# Design review: an antibody Fv against a Winogradskyella flava PsbP-domain protein

The starting design was a 227-residue antibody Fv bound, in the model, to a PsbP C-terminal domain-containing protein from Winogradskyella flava. All structures and binding effects here were computed, not measured, and may be mistaken.

Target (possibly one domain): MNKLRTVLATIVLLIIVSCGESETQKTFSNDNYSIDYPGSWDFDDSGKFNTKFLIYSNAEILDGFRENINLTVQNLPVNTTLKQFEEATNQQLSQIPKSKIIKSNIIKRNGKDVFEIVWQGYVTNNDLKFKQHCYLEDNKAHIVTFTAKQDTYEKYEEKASEILNSFTLK

Starting design: VH: QVQLQQSGGGSVKPGGSLKLSCSASGFDFGKAFLSWVRQTPEKRLEWVASMVFGRILLYPDTVKGRFTISRDTVKNIVYLQMSSLRSEDTAMYYCVRDLKGLDYWGQGTTVTVSS VL: DVLLTQTPLSLPVSLGEQASISCRSSQSHLQGNENMVIEWYLQKPGQSPKLLIYKTSSRASGVPDRFSGSGSGTDFTLKISRVEAEDLGIYYCFQFAQLPATFGGGTKLEIK

Computed backbone of the complex, before any changes:
């Protein structure tokens, strides 16, 4: 059984070396909000697609899709409730081809109610899956969206959730 | 040394097809957003296609269904396949990189649709 | 569709003078889009367009500081504090905040 012990020791050393590697986290912050993301991911705040920022994954270049997290800010009618926003969102999503709502609920984050939704559909000729956190304050919605292909969503979901959960509305 | 070198233009009759090519070098092609923008004889600029996030293809209604943006990631070439061409498609066609804005433009390729 | 209207269509100037070019968006901030930003491009005679300003007010790499962009809501301005001969050409504003992406009609900056 000496070969088995040698294999286990090698596996443990490889695991320790891999676990010892850490990505430098970066923070984007301004007067209104902040978010943390892995330093190996790219950041763009140039305003593309009506976003305050875009954060891109650094992997999967060979499959041609870049997973991303973005922030959009929308003005809302006065007195729009989170429940009304949830209902409107669900109605809007029902119009998307192959749409399927996986999860839709109100969660608590730092003492605030946040609308969380996970859904998938056929968007721009791709089978995509989304996780969104929607923050309603001051007649505005801050919508943080993780976007991935359906077949790779689970690969990124844990890291993307860490990024989404780091979002702080000040 | 970013380079976008274009080819494949020409003259064609209405209803015809052309495929424009744009060879890219000097930047990470796989991470880039890529666009085609055309300039009419009247000097108006019109966006006609984008490839974003690597695989999302975007078009205005004026060309949707007639134009297709595509790429070859081994050769670092972006294409614009144009079909069912109309006289209003006559323009100079630019291949464009979009990083923080449309920050690098190819030299342009003329497409003329007449007669 | 977001329509960008530029004024003036032609702007004659003397070298060394200030120039100001306006871009007005058809979409107001009351339509729920807080994030509307624009870009400015210069096309010199015989050349491809070049990026001057992105995100409404950020100068692109290599752009002289005599160029400045400003604005919010529906009204945006490009200012050239001291026009030089190399600044002559057609200026375009552009938005890719909403699909379809759209350009303004252009403003020709020329001598006189």
């Amino acid at each position: 059984m000496n070969k088995l012990r040698t294999v286990l020791a090698t596996i443990v050393l490889l695991i320790i070396v891999s676990c010892g590697e850490s990505e430098t986290q970066k923070t984007f912050s301004n007067d209104n909000y902040s978010i943390d993301y892995p330093g190996s991911w790219d950041f763009d705040d140039s305003g593309k697609f009506n976003t305050k920022f875009l954060i891109y994954s650094n992997a999967e270049i060979l499959d041609g899709f870049r997973e991303n997290i973005n922030l959009t800010v929308q003005n809302l009618p006065v007195n729009t409730t989170l429940k009304q926003f949830e209902e409107a969102t669900n109605q809007q999503l029902s119009q998307i081809p192959k749409s399927k709502i996986i999860k839709s609920n109100i969660i608590k984050r730092n003492g605030k109610d946040v609308f969380e939704i996970v859904w998938q559909g056929y968007v721009t000729n791709n089978d995509l899956k989304f996780k969104q956190h929607c923050y309603l304050e001051d007649n505005k919605a801050h919508i943080v969206t993780f976007t991935a292909k359906q077949d790779t969503y689970e690969k990124y979901e844990e890291k993307a959730s860490e990024i989404l959960n780091s979002f702080t509305l000040k | 040394q970013v380079q976008l070198q274009q080819s494949g233009g020409g003259s064609v009759k209405p209803g015809g097809s052309l495929k424009l090519s744009c060879s890219a070098s000097g930047f990470d092609f796989g991470k880039a957003f890529l666009s085609w923008v055309r300039q009419t004889p009247e000097k108006r600029l019109e966006w006609v296609a984008s490839m974003v996030f690597g695989r999302i293809l975007l078009y205005p209604d004026t060309v949707k269904g007639r134009f297709t943006i595509s790429r070859d990631t081994v050769k670092n070439i972006v294409y614009l396949q144009m079909s069912s061409l109309r006289s209003e498609d006559t323009a100079m066609y630019y291949c464009v990189r979009d990083l923080k804005g449309l920050d690098y433009w190819g030299q342009g390729t003329t497409v003329t649709v007449s007669s | 569709d977001v329509l960008l209207t530029q004024t003036p269509l032609s702007l004659p100037v003397s070298l060394g003078e200030q120039a100001s070019i306006s871009c007005r968006s058809s979409q107001s901030h009351l339509q729920g889009n807080e994030n509307m930003v624009i870009e400015w491009y210069l096309q010199k005679p015989g050349q491809s367009p070049k990026l001057l300003i992105y995100k409404t007010s950020s100068r692109a790499s290599g752009v002289p500081d005599r160029f400045s962009g400003s604005g919010s809501g529906t009204d945006f301005t490009l200012k050239i504090s001291r026009v030089e001969a190399e600044d002559l050409g057609i200026y375009y504003c552009f938005q890719f905040a909403q699909l379809p992406a759209t350009f303004g009609g252009g403003t020709k900056l020329e001598i006189k």

Numbering runs sequentially along each chain. Binder residues are marked VH or VL, and unmarked residues are the target's.

VH F33, VH F53 and VL F96 gathered around F49, with VH F53 also reaching L54, Y56 and N68. Salt bridges joined VH K31 to D42, VH D98 to K48, VL E34 to K140 and VL K55 to D45. Each candidate was built on and compared with the baseline, the best design up to that point.

## 1. VH G30N/VL A97E

VH G30 grazed R66, and VL A97 made a backbone hydrogen bond with N50. The candidate was predicted to bind more weakly and was dropped. VL E97 kept that bond and packed against N50, but backbone bonds to K48 and N75 disappeared elsewhere, possibly outweighing the added contact.

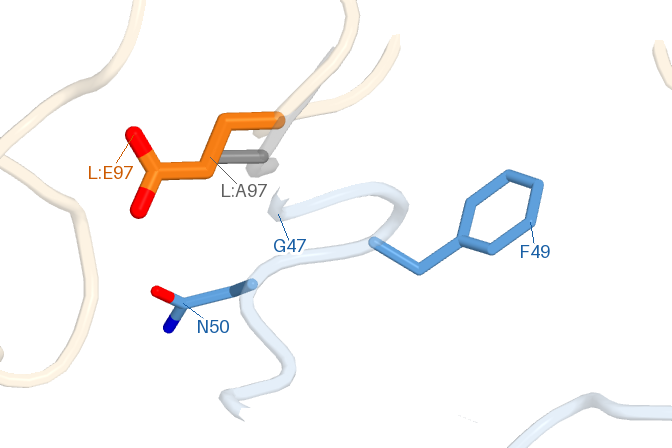
VL A97E beside G47, F49 and N50, with the old side chain gray, the new one orange and target residues blue. Only one of the repeated predictions is pictured each time, with dashes for its possible hydrogen bonds; only those that persist from model to model count as bonds in the text.

## 2. VL H29L/F96Q/A97E

VL H29 had no stable contact, VL F96 lay against F49, and VL A97 bonded to the N50 backbone. The modelled interface deteriorated sharply, so the baseline stayed. VL Q96 hardly reached F49, and the backbone bonds at both CDR-L3 positions vanished. Losing an aromatic partner for F49 probably contributed.

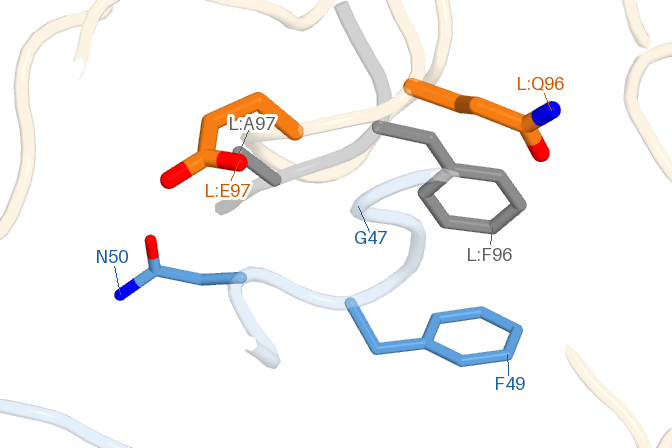
VL F96Q/A97E with G47, F49 and N50.

## 3. VH R55E/VL H29L/N35P

VH R55 rested on G64 and F65, close to the similarly charged K149. VL H29 was unengaged, and VL N35 brushed K52. These swaps were predicted to be beneficial and formed the new baseline.

VH E55 retained the packing, hydrogen-bonded to the F65 backbone and formed a salt bridge with K149. Turning repulsion into attraction was the likeliest cause, although the VL swaps, which made little contact, were not tested separately.

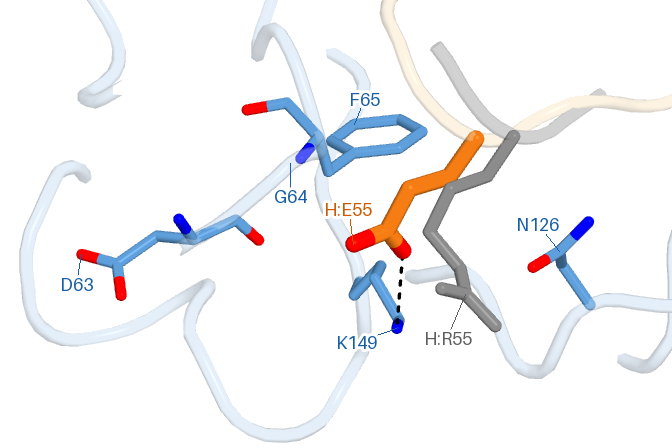
VH R55E near G64, F65 and K149.

## 4. VH L99I/VL L29G

VH L99 bonded to K48 through its backbone, while VL L29 skimmed N50. The pair was predicted to be neutral and was not kept. VH I99 lost the bond and VL G29 made no lasting contact, but VL L30 settled against N50, perhaps compensating.

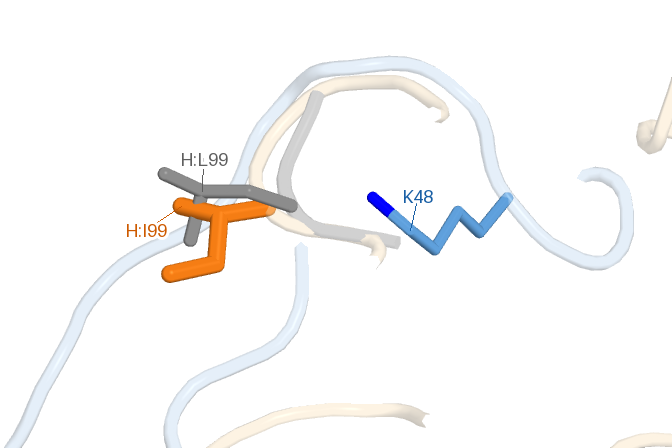
VH L99I next to K48.

## 5. VH F33Y/F53E/VL Q31Y

VH F33 contacted K48, F49 and Y56; VH F53 covered F49, L54, Y56 and N68; and VL Q31 hydrogen-bonded to N50. The combination was predicted to destabilize the complex severely and was discarded. No reliable binding pose emerged. Placing a carboxylate in a largely hydrophobic patch was a plausible cause, though three contacts changed together.

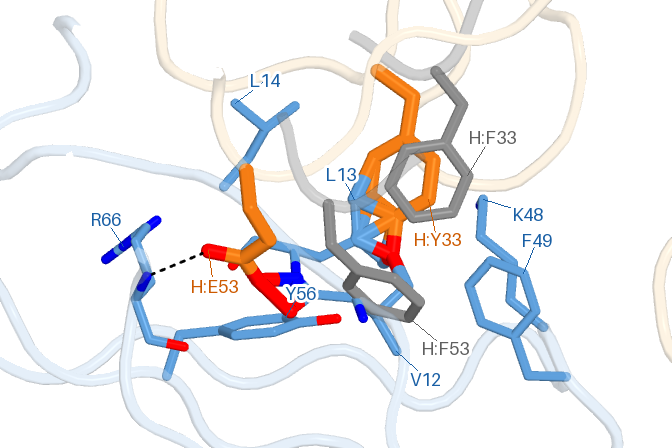
VH F33Y/F53E, with target residues including K48, F49, Y56 and R66.

## 6. VH F53L/E55R/D98T

VH F53 occupied the patch around Y56, while VH E55 and VH D98 paired with K149 and K48. Predicted binding was far weaker, and the baseline held. The model could not place this Fv with confidence, perhaps because it had given up two salt bridges and an aromatic ring at once.

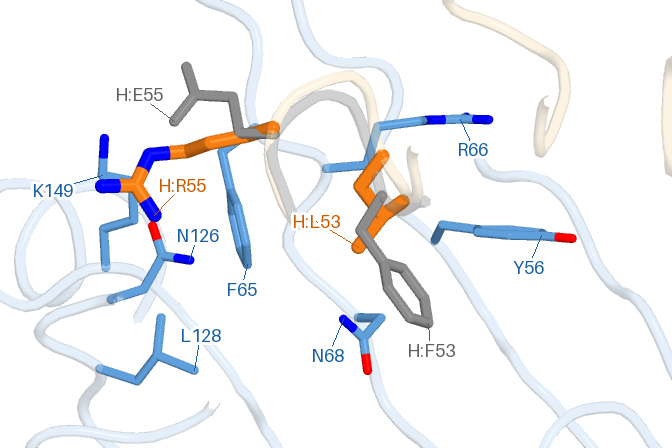
VH F53L/E55R, overlaid on the baseline pose near Y56, F65 and K149.

## 7. VH F53W/VL G32P/Y54L

VH F53 touched both F49 and Y56, VL G32 lay at the fringe of V73 and N75, and framework residue VL Y54 leaned on S46. The swaps were predicted to be very harmful and were rejected.

VH W53 moved toward F65 and R66, losing F49 and Y56, which suggested that the larger ring fitted poorly. VL P32 gained packing on V73, but VL L54 left S46.

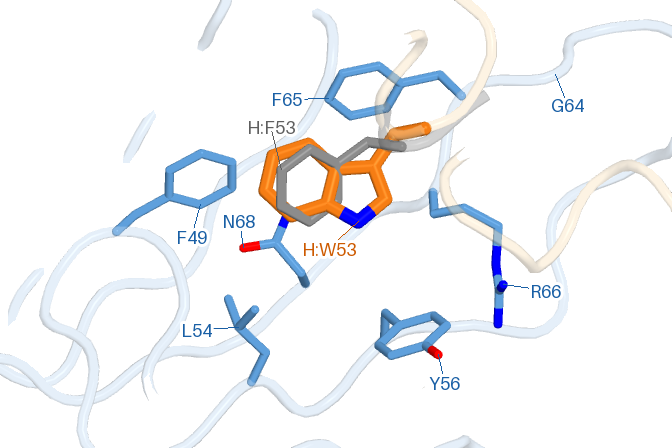
VH F53W among F49, L54, Y56, F65, R66 and N68.

## 8. VH G30N/G101A

VH G30 had no persistent contact, and VH G101 only grazed K48. This candidate was predicted to bind more tightly and became the baseline.

Both new side chains made little contact. Elsewhere, VH K100 engaged D44 and K48 and VH R71 bonded to the G64 backbone, while three other hydrogen bonds were lost. Replacing glycines may have stiffened the loops, but the contacts gave no clear explanation. VH G30N had also appeared in candidate 1, so its own contribution remained uncertain.

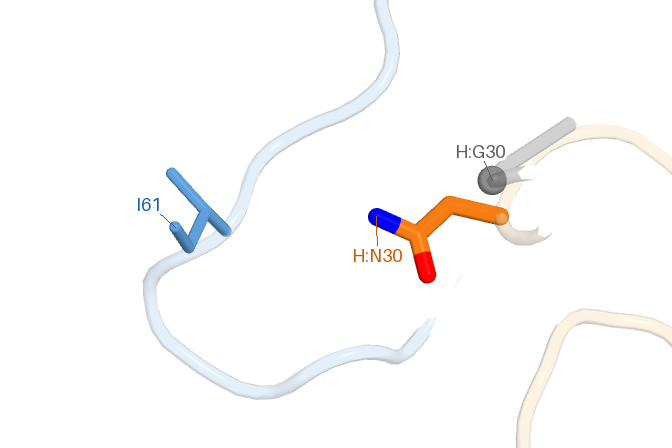
VH G30N beside I61.

## 9. VL F96Q/A97E

VL F96 packed against K48 and F49, and both positions made backbone bonds, to F49 and N50 respectively. The pair was predicted to be deleterious and was set aside.

Those bonds survived, but VL Q96 no longer packed on F49, and VH K31 lost its salt bridge with D42. As in candidate 2, glutamine seemed a poor substitute for the ring. VL A97E had now accompanied three predicted losses without being tested alone.

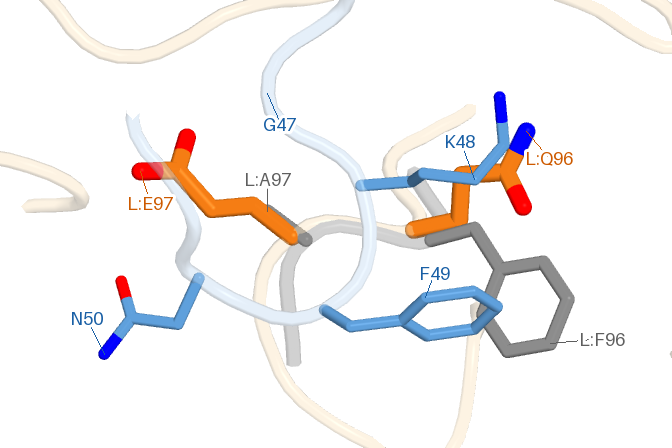
VL F96Q/A97E alongside G47, K48, F49 and N50.

## 10. VL V37N/P100T

VL V37 just reached S46, and VL P100 made no regular contact. The modelled interface improved, and both swaps were carried forward.

VL N37 packed against G47 and N50, bonding to the G47 backbone and, through its own backbone, to N50. A small amide suits such exposed loop backbone and probably supplied the gain. VL T100 stayed clear of the target, though an indirect effect was possible.

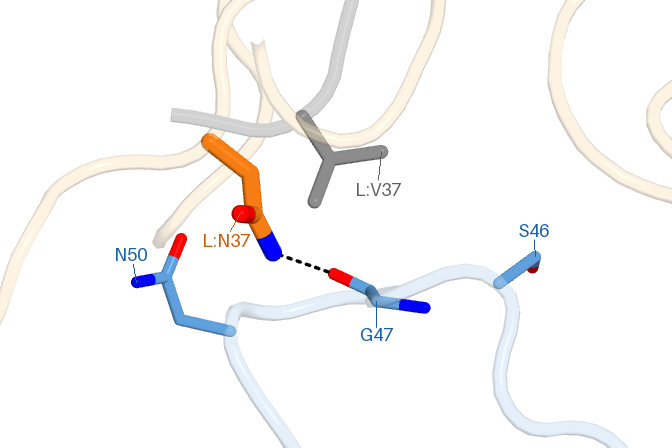
VL V37N with S46, G47 and N50.

## 11. VH F53Y/L58F/VL Y54H

VH F53 now contacted F49, L54, Y56, F65 and N68. VH L58 brushed T124, and VL Y54 rested on S46. The candidate was predicted to bind much more weakly and went no further.

VH F58 packed on T124, but VH Y53 lost F49 and VL H54 lost S46. Either loss could have mattered, and both echoed candidate 7.

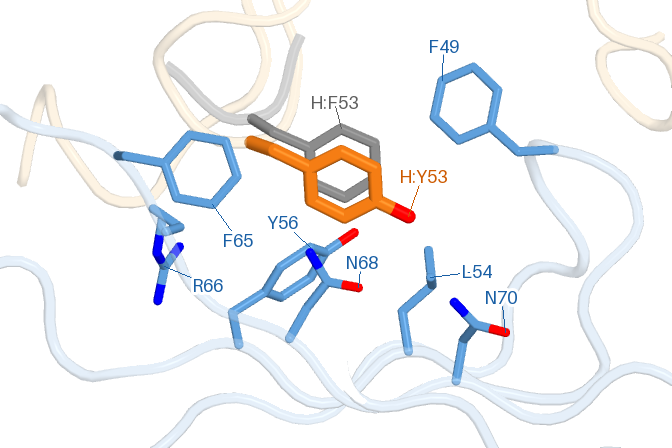
VH F53Y amid F49, L54, Y56, F65, R66 and N68.

## 12. VH G54Q/E55W

VH G54 lightly touched G64 and R66, while VH E55 lay on G64 and F65 and paired with K149. The swaps were predicted to destabilize the complex greatly, leaving the baseline in place. No dependable pose was found. Tryptophan could not supply the salt bridge, and two larger residues may have crowded the CDR-H2 turn.

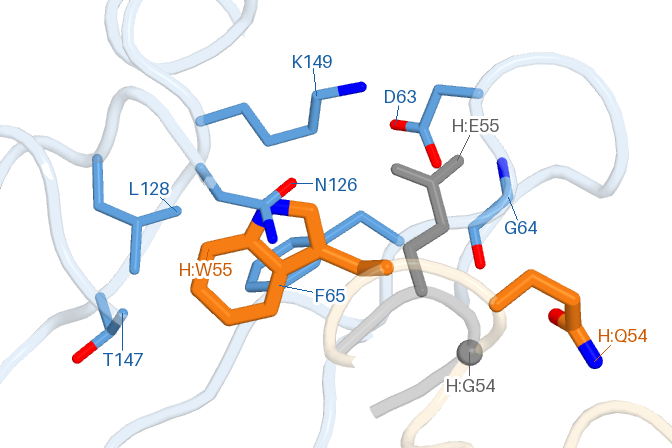
VH G54Q/E55W, overlaid on the baseline pose near G64, F65 and K149.

## 13. VH E55R/A101G/VL N37V

These swaps restored three starting residues. VH E55 had paired with K149, VH A101 had skimmed K48, and VL N37 had held G47 and N50. The reversal was predicted to be harmful and was not adopted.

VH R55 again placed a positive charge beside K149, and VL V37 kept N50 but lost G47. This fitted the explanations for candidates 3 and 10 without separating them.

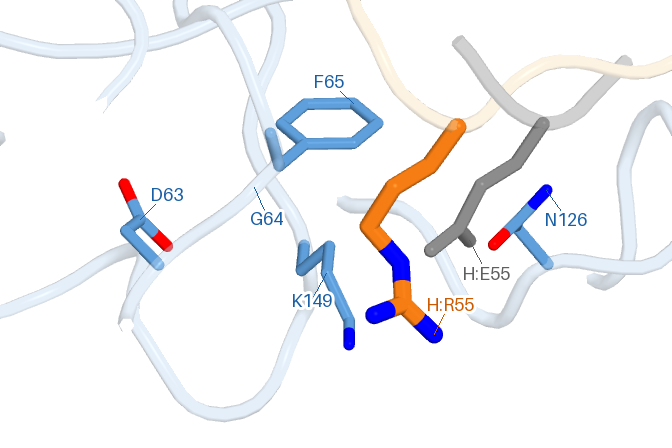
VH E55R near G64, F65 and K149.

## 14. VH F53D/K100S

VH F53 filled its hydrophobic patch, and VH K100 packed on S46, with backbone bonds to S46 and K48. The modelled interface deteriorated badly, so neither swap was retained.

The pose shifted. VH D53 hydrogen-bonded to R66 and N68 but lost F49 and L54, while VH S100 kept only the K48 bond. New polar contacts apparently could not replace the lost packing.

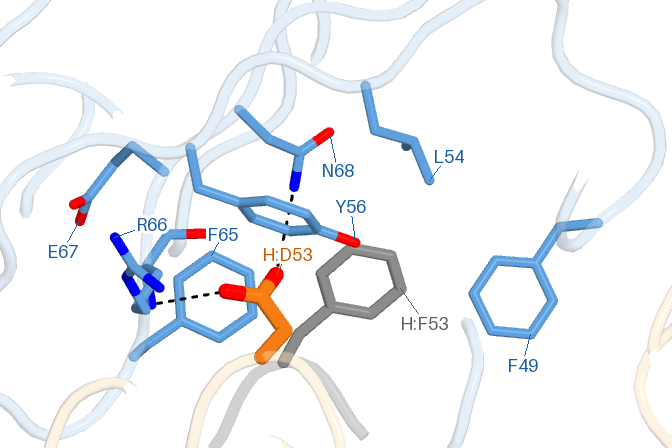
VH F53D with F49, L54, Y56, R66 and N68.

## The final design and what the target wants

Candidate 10 was the best overall, carrying VH G30N/R55E/G101A and VL H29L/N35P/V37N/P100T. It was predicted to bind far more tightly than the start, with a confidently modelled interface.

Final design: VH: QVQLQQSGGGSVKPGGSLKLSCSASGFDFNKAFLSWVRQTPEKRLEWVASMVFGEILLYPDTVKGRFTISRDTVKNIVYLQMSSLRSEDTAMYYCVRDLKALDYWGQGTTVTVSS VL: DVLLTQTPLSLPVSLGEQASISCRSSQSLLQGNEPMNIEWYLQKPGQSPKLLIYKTSSRASGVPDRFSGSGSGTDFTLKISRVEAEDLGIYYCFQFAQLTATFGGGTKLEIK

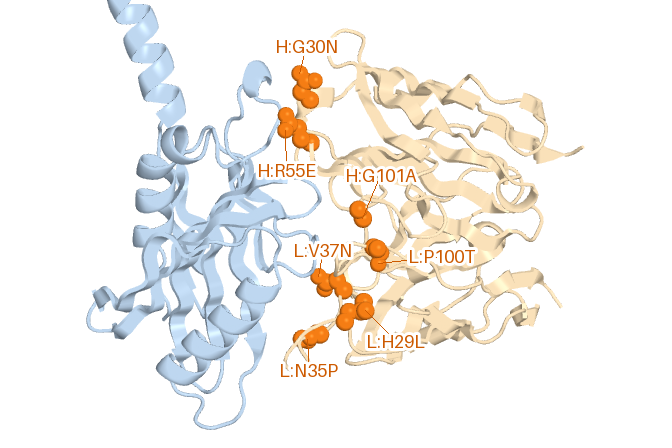
The final complex, with the target pale blue, the binder pale orange and side chains that differ from the start as orange spheres.

The predictions favored phenylalanines around F49, at VH 33, VH 53 and VL 96. VH F53, which also covered L54, Y56, F65 and N68, had the most evidence: all five candidates replacing it fared far worse, although each carried other swaps.

Around that core, they favored an acid at VH 55 facing K149 and a small amide at VL 37 against G47 and N50. The final model also retained VH D98 against K48, VH K31 against D42 and VL Y54 on S46.

They argued against arginine beside K149, added bulk at VH 54 and VH 55, the VL F96Q/A97E pair, and trading aromatic packing on F49 for polar contacts.